# Nanobody replacements against a bacterial GIY-YIG protein

The target is a bacterial GIY-YIG domain-containing protein, and the sequence used here may be just one domain of it. The binding site centers on a beta strand, with nearby loops and helices on its flanks.

Target sequence: MYFIYILQSLKDQRTYVGYTDNVERRLIQHNSGYVRSTKHRIPFKLVFTEEFEIPAEAKRRELYWKSGAGRRQLKEYFDK

Starting binder, a 124-residue nanobody: EVQLLESGGGEVQPGGSLRLSCAASGFTGSLILSSWYRQAPGKQREWVSTIYSYGLIFYAESVKGRFTISRDNAKNTLYLQMSSLRAEDTAVYYCAKLYWFRPSPRTSTAEEYWGQGTLVTVKP

Computed backbone of the complex, before any changes:
């Protein structure tokens, strides 16, 4: 199983979209400072995951969530 | 249905201490994290501290060394021990808890539940 996951930084309120085979392990890696691209933005909360049997599908969804349409959908989720 | 009830707020002298509690009821899902937030009059809500279900703890820079987040899983209760309180700490303090929600077979979303808040006032 492959996953896309979406995090939100508690520090800057901005999102991060990623891809993994294990969401729980990956969240711990991020919040422990092991991921170079995110270590200055920890801590993160997990917002959303989608699971896929095929890695190519997960990568397509990652691109969607990084797109303008995906960002608009995320904004609607966070608007409160 | 998840319900969160904060308590322990009140008036305190500068340098004093308070312990806030957040009792949770009605939850049946997988908890991701629990947090404290605060909102001073005329200001945006500010993140204070988080404890993850897997045990990691984080604090906002403004409260490090003065506040301690903890939990009692047997009582389903989240705590915030506040010490060395300052006028800047005056705010309504909110408890929030983030749970997994599965709206379809392939997707999970986090759902965040909030308490009504408890007022902390640091007097001159």

Numbering runs sequentially along each chain, without an antibody scheme. At the start, the binder's CDR3 loop pairs with the target strand through backbone hydrogen bonds to V47, T49 and E51. CDR2 meets the target around L10, N31 and P43, while CDR1 touches target K45.

Every structure and outcome here is computed, and none has been checked by experiment. Each round makes a replacement in the current lead, the best design so far, and only improvements are carried forward.

## Round 1: R106N

Binder R106, in CDR3, forms a backbone hydrogen bond with target E51. The short version for R106N: likely no change in binding. Asparagine keeps the bond, which involves only main-chain atoms and so probably depends little on the side chain.

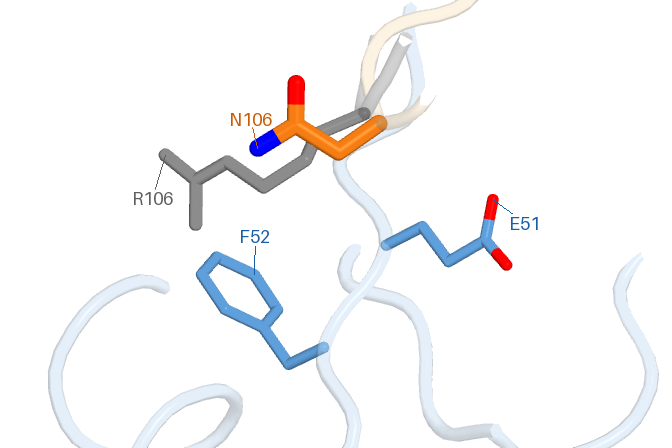
R106N near target E51 and F52, with the old side chain in gray, the new one in orange and target residues in blue. In every panel, a dashed line is a polar contact in that particular model; the text counts only contacts that most of the models share.

## Round 2: T109F

Further along CDR3, T109 rests against target F48. The T109F variant is predicted to bind about as tightly as the current lead. Phenylalanine also touches F48 but finds no new partner, so the aromatic ring appears to add little.

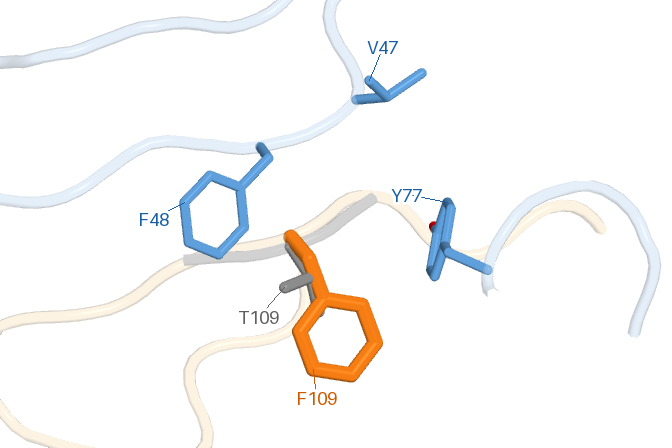
T109F beside target V47, F48 and Y77.

## Round 3: T109I

The same threonine beside target F48 now becomes isoleucine, also branched but fully nonpolar. What T109I does to predicted binding is leave it much as it is. Isoleucine reaches target Y77 as well as F48, and binder R106 settles against target E51. Extra contacts alone do not guarantee a better design.

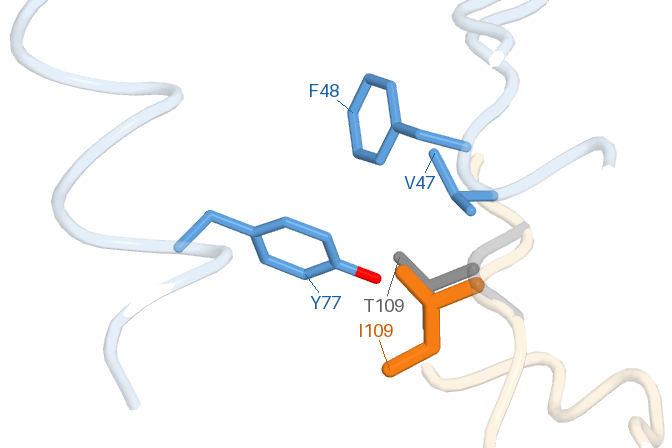
T109I with target V47, F48 and Y77.

## Round 4: S108L

The backbone of S108, in CDR3, pairs with that of target T49. Against this target, S108L is modelled as about as good a binder as the current lead. Leucine's backbone still bonds to T49, although packing is lost between binder W100, T107 and A110 and target T49, F48 and V47, respectively. The surviving bond may matter more than those contacts.

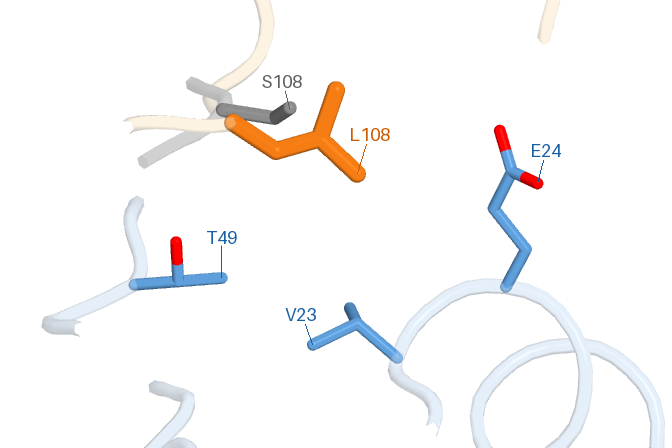
S108L near target V23, E24 and T49, with the old binder laid onto the new pose.

## Round 5: E112D

E112, late in CDR3, forms a salt bridge with target K45. The predicted consequence of E112D for complex formation is no real difference. Aspartate is shorter but keeps the negative charge and the bridge, which probably explains the tie.

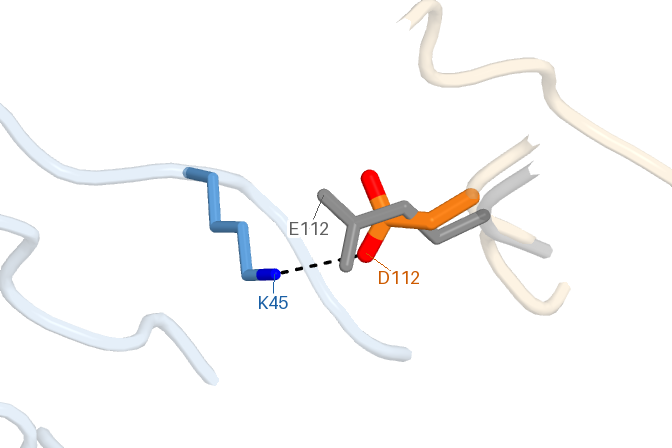
E112D next to target K45.

## Round 6: Y52F

In CDR2, Y52 hydrogen-bonds to the backbone of target F44. If Y52F is introduced, binding is expected to improve, and this variant becomes the current lead.

Removing the hydroxyl removes the bond, and the ring now lies against target N31 and P43. A buried polar group has to repay the cost of shedding water, so this spot may be better served by a plain hydrophobic ring.

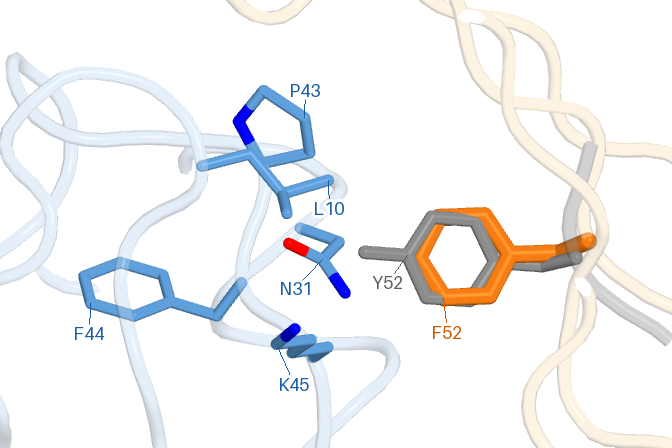
Y52F among target L10, N31, P43, F44 and K45.

## Round 7: A110W

A110, in CDR3, touches target V47 and pairs with its backbone. In short, A110W likely means worse binding.

Tryptophan spreads over target L46, V47 and F48, but the backbone bond disappears. Binder T50, L98 and W100 also lose their respective contacts with target L10, K45 and T49. The bulky ring plausibly pries the paired strands apart and shifts the binder.

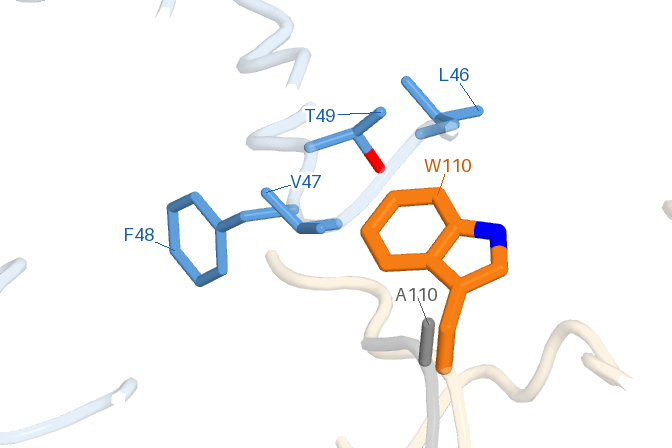
A110W along target L46, V47, F48 and T49.

## Round 8: L33F

L33, in CDR1, leans on target K45. The modelled L33F complex holds together less tightly than that of the current lead. Phenylalanine still touches K45, so the contacts do not explain the drop. A rigid ring may simply fit less well beside the lysine.

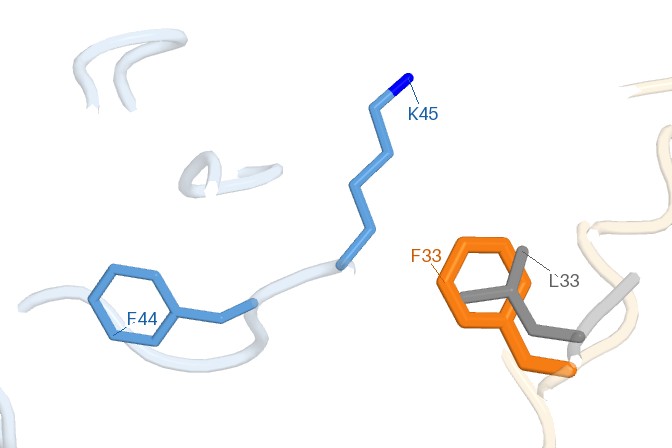
L33F beside target F44 and K45.

## Round 9: F58M

In the current lead, F58 of CDR2 covers target N31, I42 and P43. What F58M does to predicted binding is weaken it. The variant cannot be placed reliably, leaving its contacts unknown. Flexible methionine may be a poor substitute for a flat ring against proline.

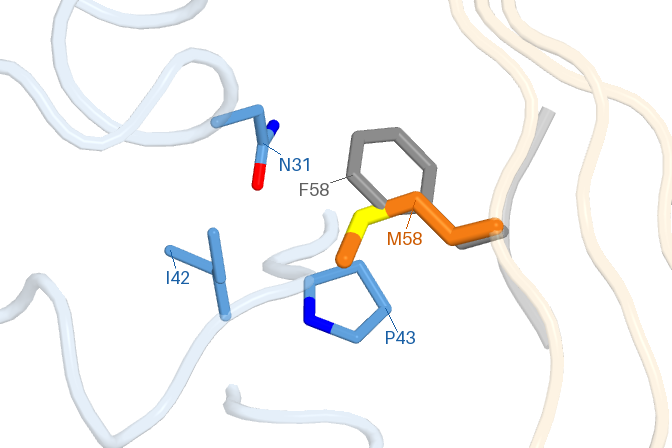
F58M with target N31, I42 and P43.

## Round 10: T50M

T50, in CDR2, touches target L10. For this target, T50M is predicted to be a worse binder than the current lead. Methionine keeps L10 and also reaches target P43, so lost packing is not the explanation. It might crowd a patch already occupied by binder W47, F52 and F58.

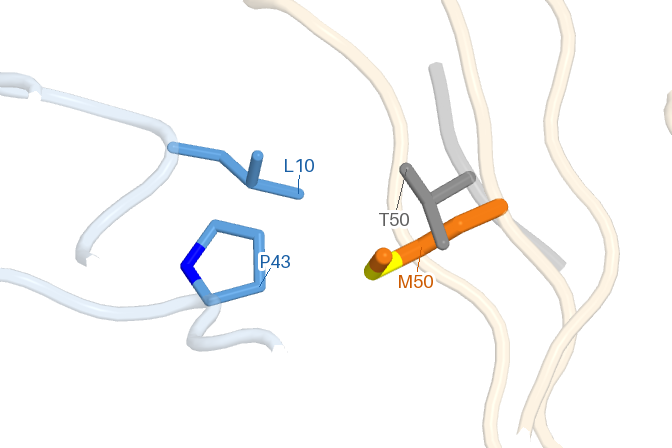
T50M near target L10 and P43.

## Round 11: F58L

Leucine now replaces the binder ring that covers target N31, I42 and P43. For complex formation, the computed consequence of F58L is a loss. No trustworthy arrangement emerges, but together with methionine the result suggests that hydrophobicity alone is insufficient here.

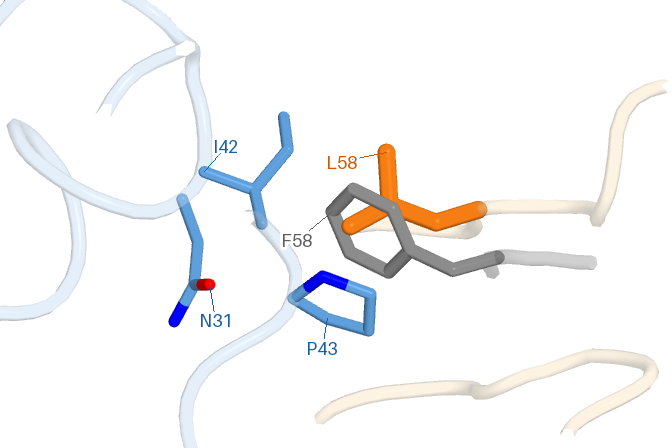
F58L beside target N31, I42 and P43.

## Round 12: E112Q

Binder E112 pairs its charge with target K45, and glutamine is its neutral counterpart. With E112Q introduced, binding is expected to stay about the same. Glutamine only grazes K45, which suggests that the salt bridge contributes little overall.

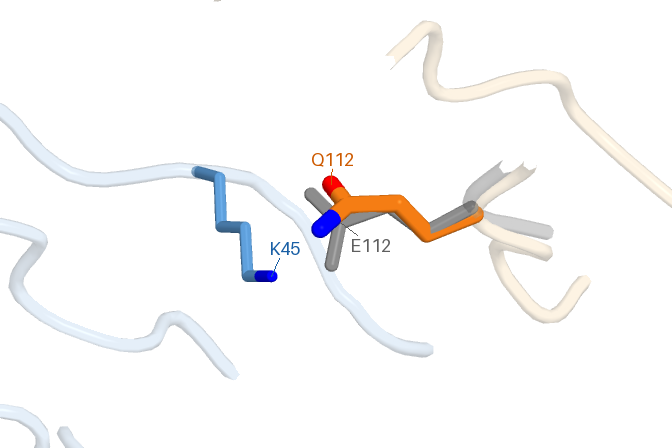
E112Q next to target K45.

## Round 13: F58R

Binder F58, lying over target N31, I42 and P43, becomes a long, positively charged arginine. The short version for F58R: likely weaker binding. The modelled geometry is too uncertain to assign contacts. As with methionine and leucine, losing the aromatic ring is a plausible cause.

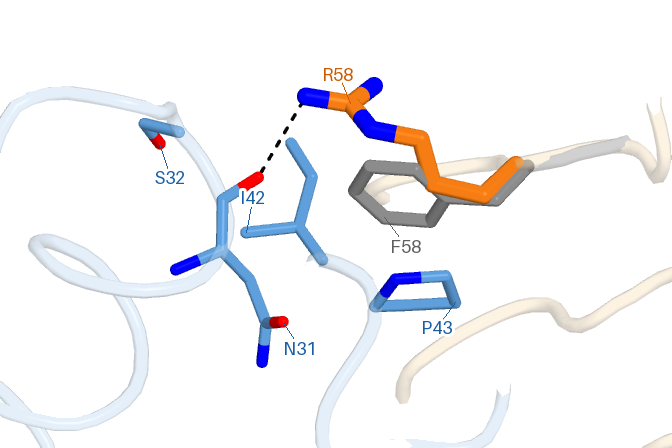
F58R among target N31, S32, I42 and P43.

## Round 14: E112Y

Tyrosine takes the place of the binder glutamate that bridges to target K45. The E112Y variant is predicted to bind less tightly than the current lead, and its position on the target is uncertain. Since neutral glutamine is tolerated, the ring's bulk is a likelier culprit than the missing charge.

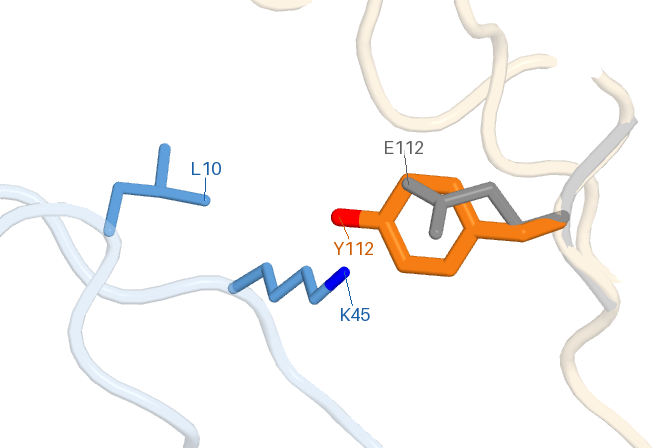
E112Y near target L10 and K45, with the variant laid onto the earlier design's pose.

## Round 15: L98I

L98, early in CDR3, sits against target K45. What L98I does to modelled binding is leave it essentially unchanged. Isoleucine keeps the contact, suggesting that either branching pattern suits the lysine's hydrocarbon stem.

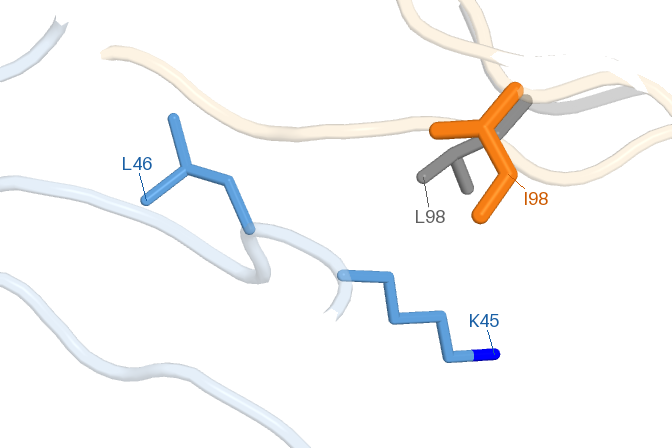
L98I beside target K45 and L46.

## Round 16: S108Y

Binder S108, the backbone partner of target T49, now becomes tyrosine. Toward this target, S108Y is expected to be about as good a binder as the current lead.

The backbone still bonds to T49, the ring reaches target F3, and binder W100 picks up target V23. Meanwhile, binder T50 and L98 lose touch with target L10 and K45, so the gains and losses may cancel.

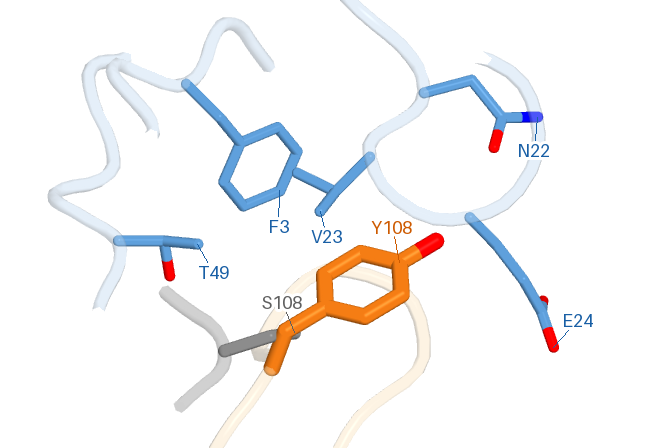
S108Y near target F3, V23 and T49, with the old binder laid onto the new pose.

## Round 17: W100L

W100, in CDR3, presses against target L46 and T49. The predicted consequence of W100L for complex formation is a large gain, and it joins Y52F in the current lead.

Leucine keeps L46 and gives up T49. Elsewhere, binder I32 now reaches target L46, and binder R106 lies against target E51 and E53. Tryptophan may have been acting as a spacer, with the smaller side chain letting CDR1 and CDR3 settle closer.

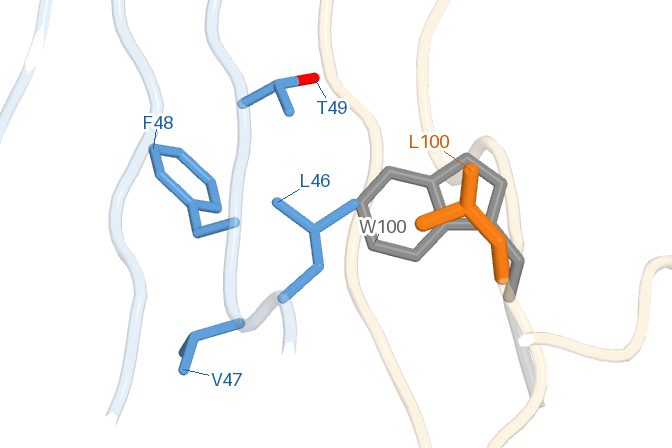
W100L along target L46, V47, F48 and T49.

## Round 18: I32L

I32, in CDR1, touches target L46 in the current lead. If I32L is introduced, binding is predicted to improve, so this replacement is carried forward too.

The new leucine still meets L46, while binder L100 loses its contact there. The contacts alone do not account for the gain. Moving the branch point away from the backbone may give a more comfortable fit.

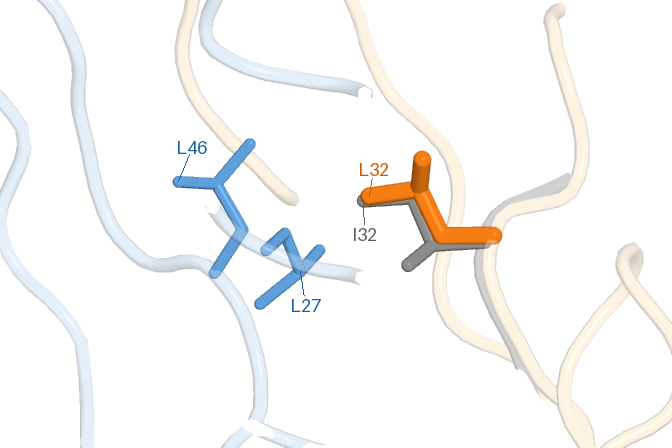
I32L beside target L27 and L46.

## Round 19: T109I

In the current lead, binder T109 only brushes target V47, F48 and Y77. The short version for T109I in this setting: likely no change in binding. Isoleucine makes firmer contact with Y77, but as in the earlier rounds at this position, more hydrophobic surface seems to bring little benefit.

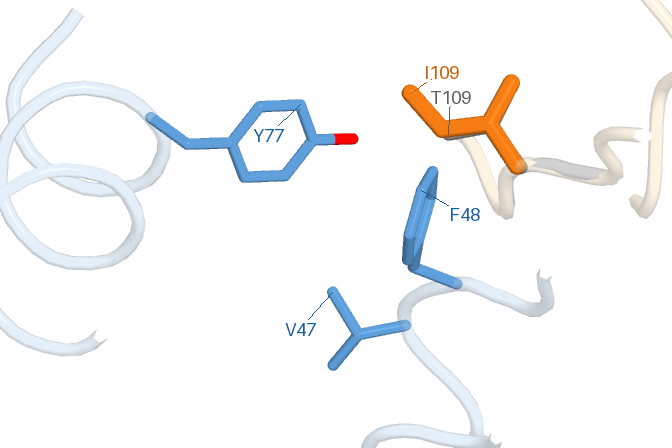
T109I near target V47, F48 and Y77.

## The final design: I32L/Y52F/W100L

The best design overall carries I32L/Y52F/W100L. It is predicted to bind far better than the start, and its interface is modelled with confidence.

Final sequence: EVQLLESGGGEVQPGGSLRLSCAASGFTGSLLLSSWYRQAPGKQREWVSTIFSYGLIFYAESVKGRFTISRDNAKNTLYLQMSSLRAEDTAVYYCAKLYLFRPSPRTSTAEEYWGQGTLVTVKP

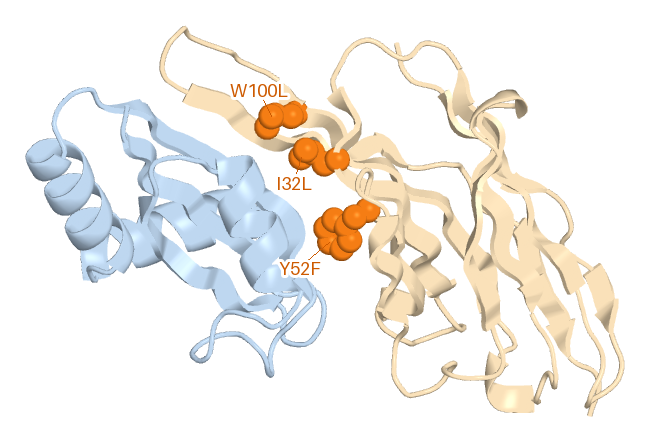
The whole final complex, with the target in pale blue, the binder in pale orange and the I32L/Y52F/W100L side chains as orange spheres.

## What this target wants from a binder

The predictions favor a CDR3 that lies along the target strand, with binder positions 106, 108 and 110 making backbone hydrogen bonds to target E51, T49 and V47. The replacements tried at 106, 108 and 109 make little difference. At 110, small alanine is favored over tryptophan, which disrupts the pairing.

Around target N31 and P43, the models prefer phenylalanine at binder positions 52 and 58. Position 52 does better without a hydroxyl, and methionine, leucine and arginine all fall short at 58. Binder W47, Y54 and L56 complete this side of the interface, though their preferences are untested.

Near target L46, leucine is favored at binder positions 32 and 100, with the move away from tryptophan at 100 giving the largest predicted gain. Target K45 is suited by aliphatic neighbors: leucine at binder 33 and leucine or isoleucine at 98. Binder 112 accepts glutamate, aspartate or glutamine, so its charge appears optional.

Finally, the predictions argue against adding bulk just to gain contact. Larger side chains at binder positions 33, 50, 110 and 112 all weaken modelled binding, and those at 108 and 109 bring no clear benefit.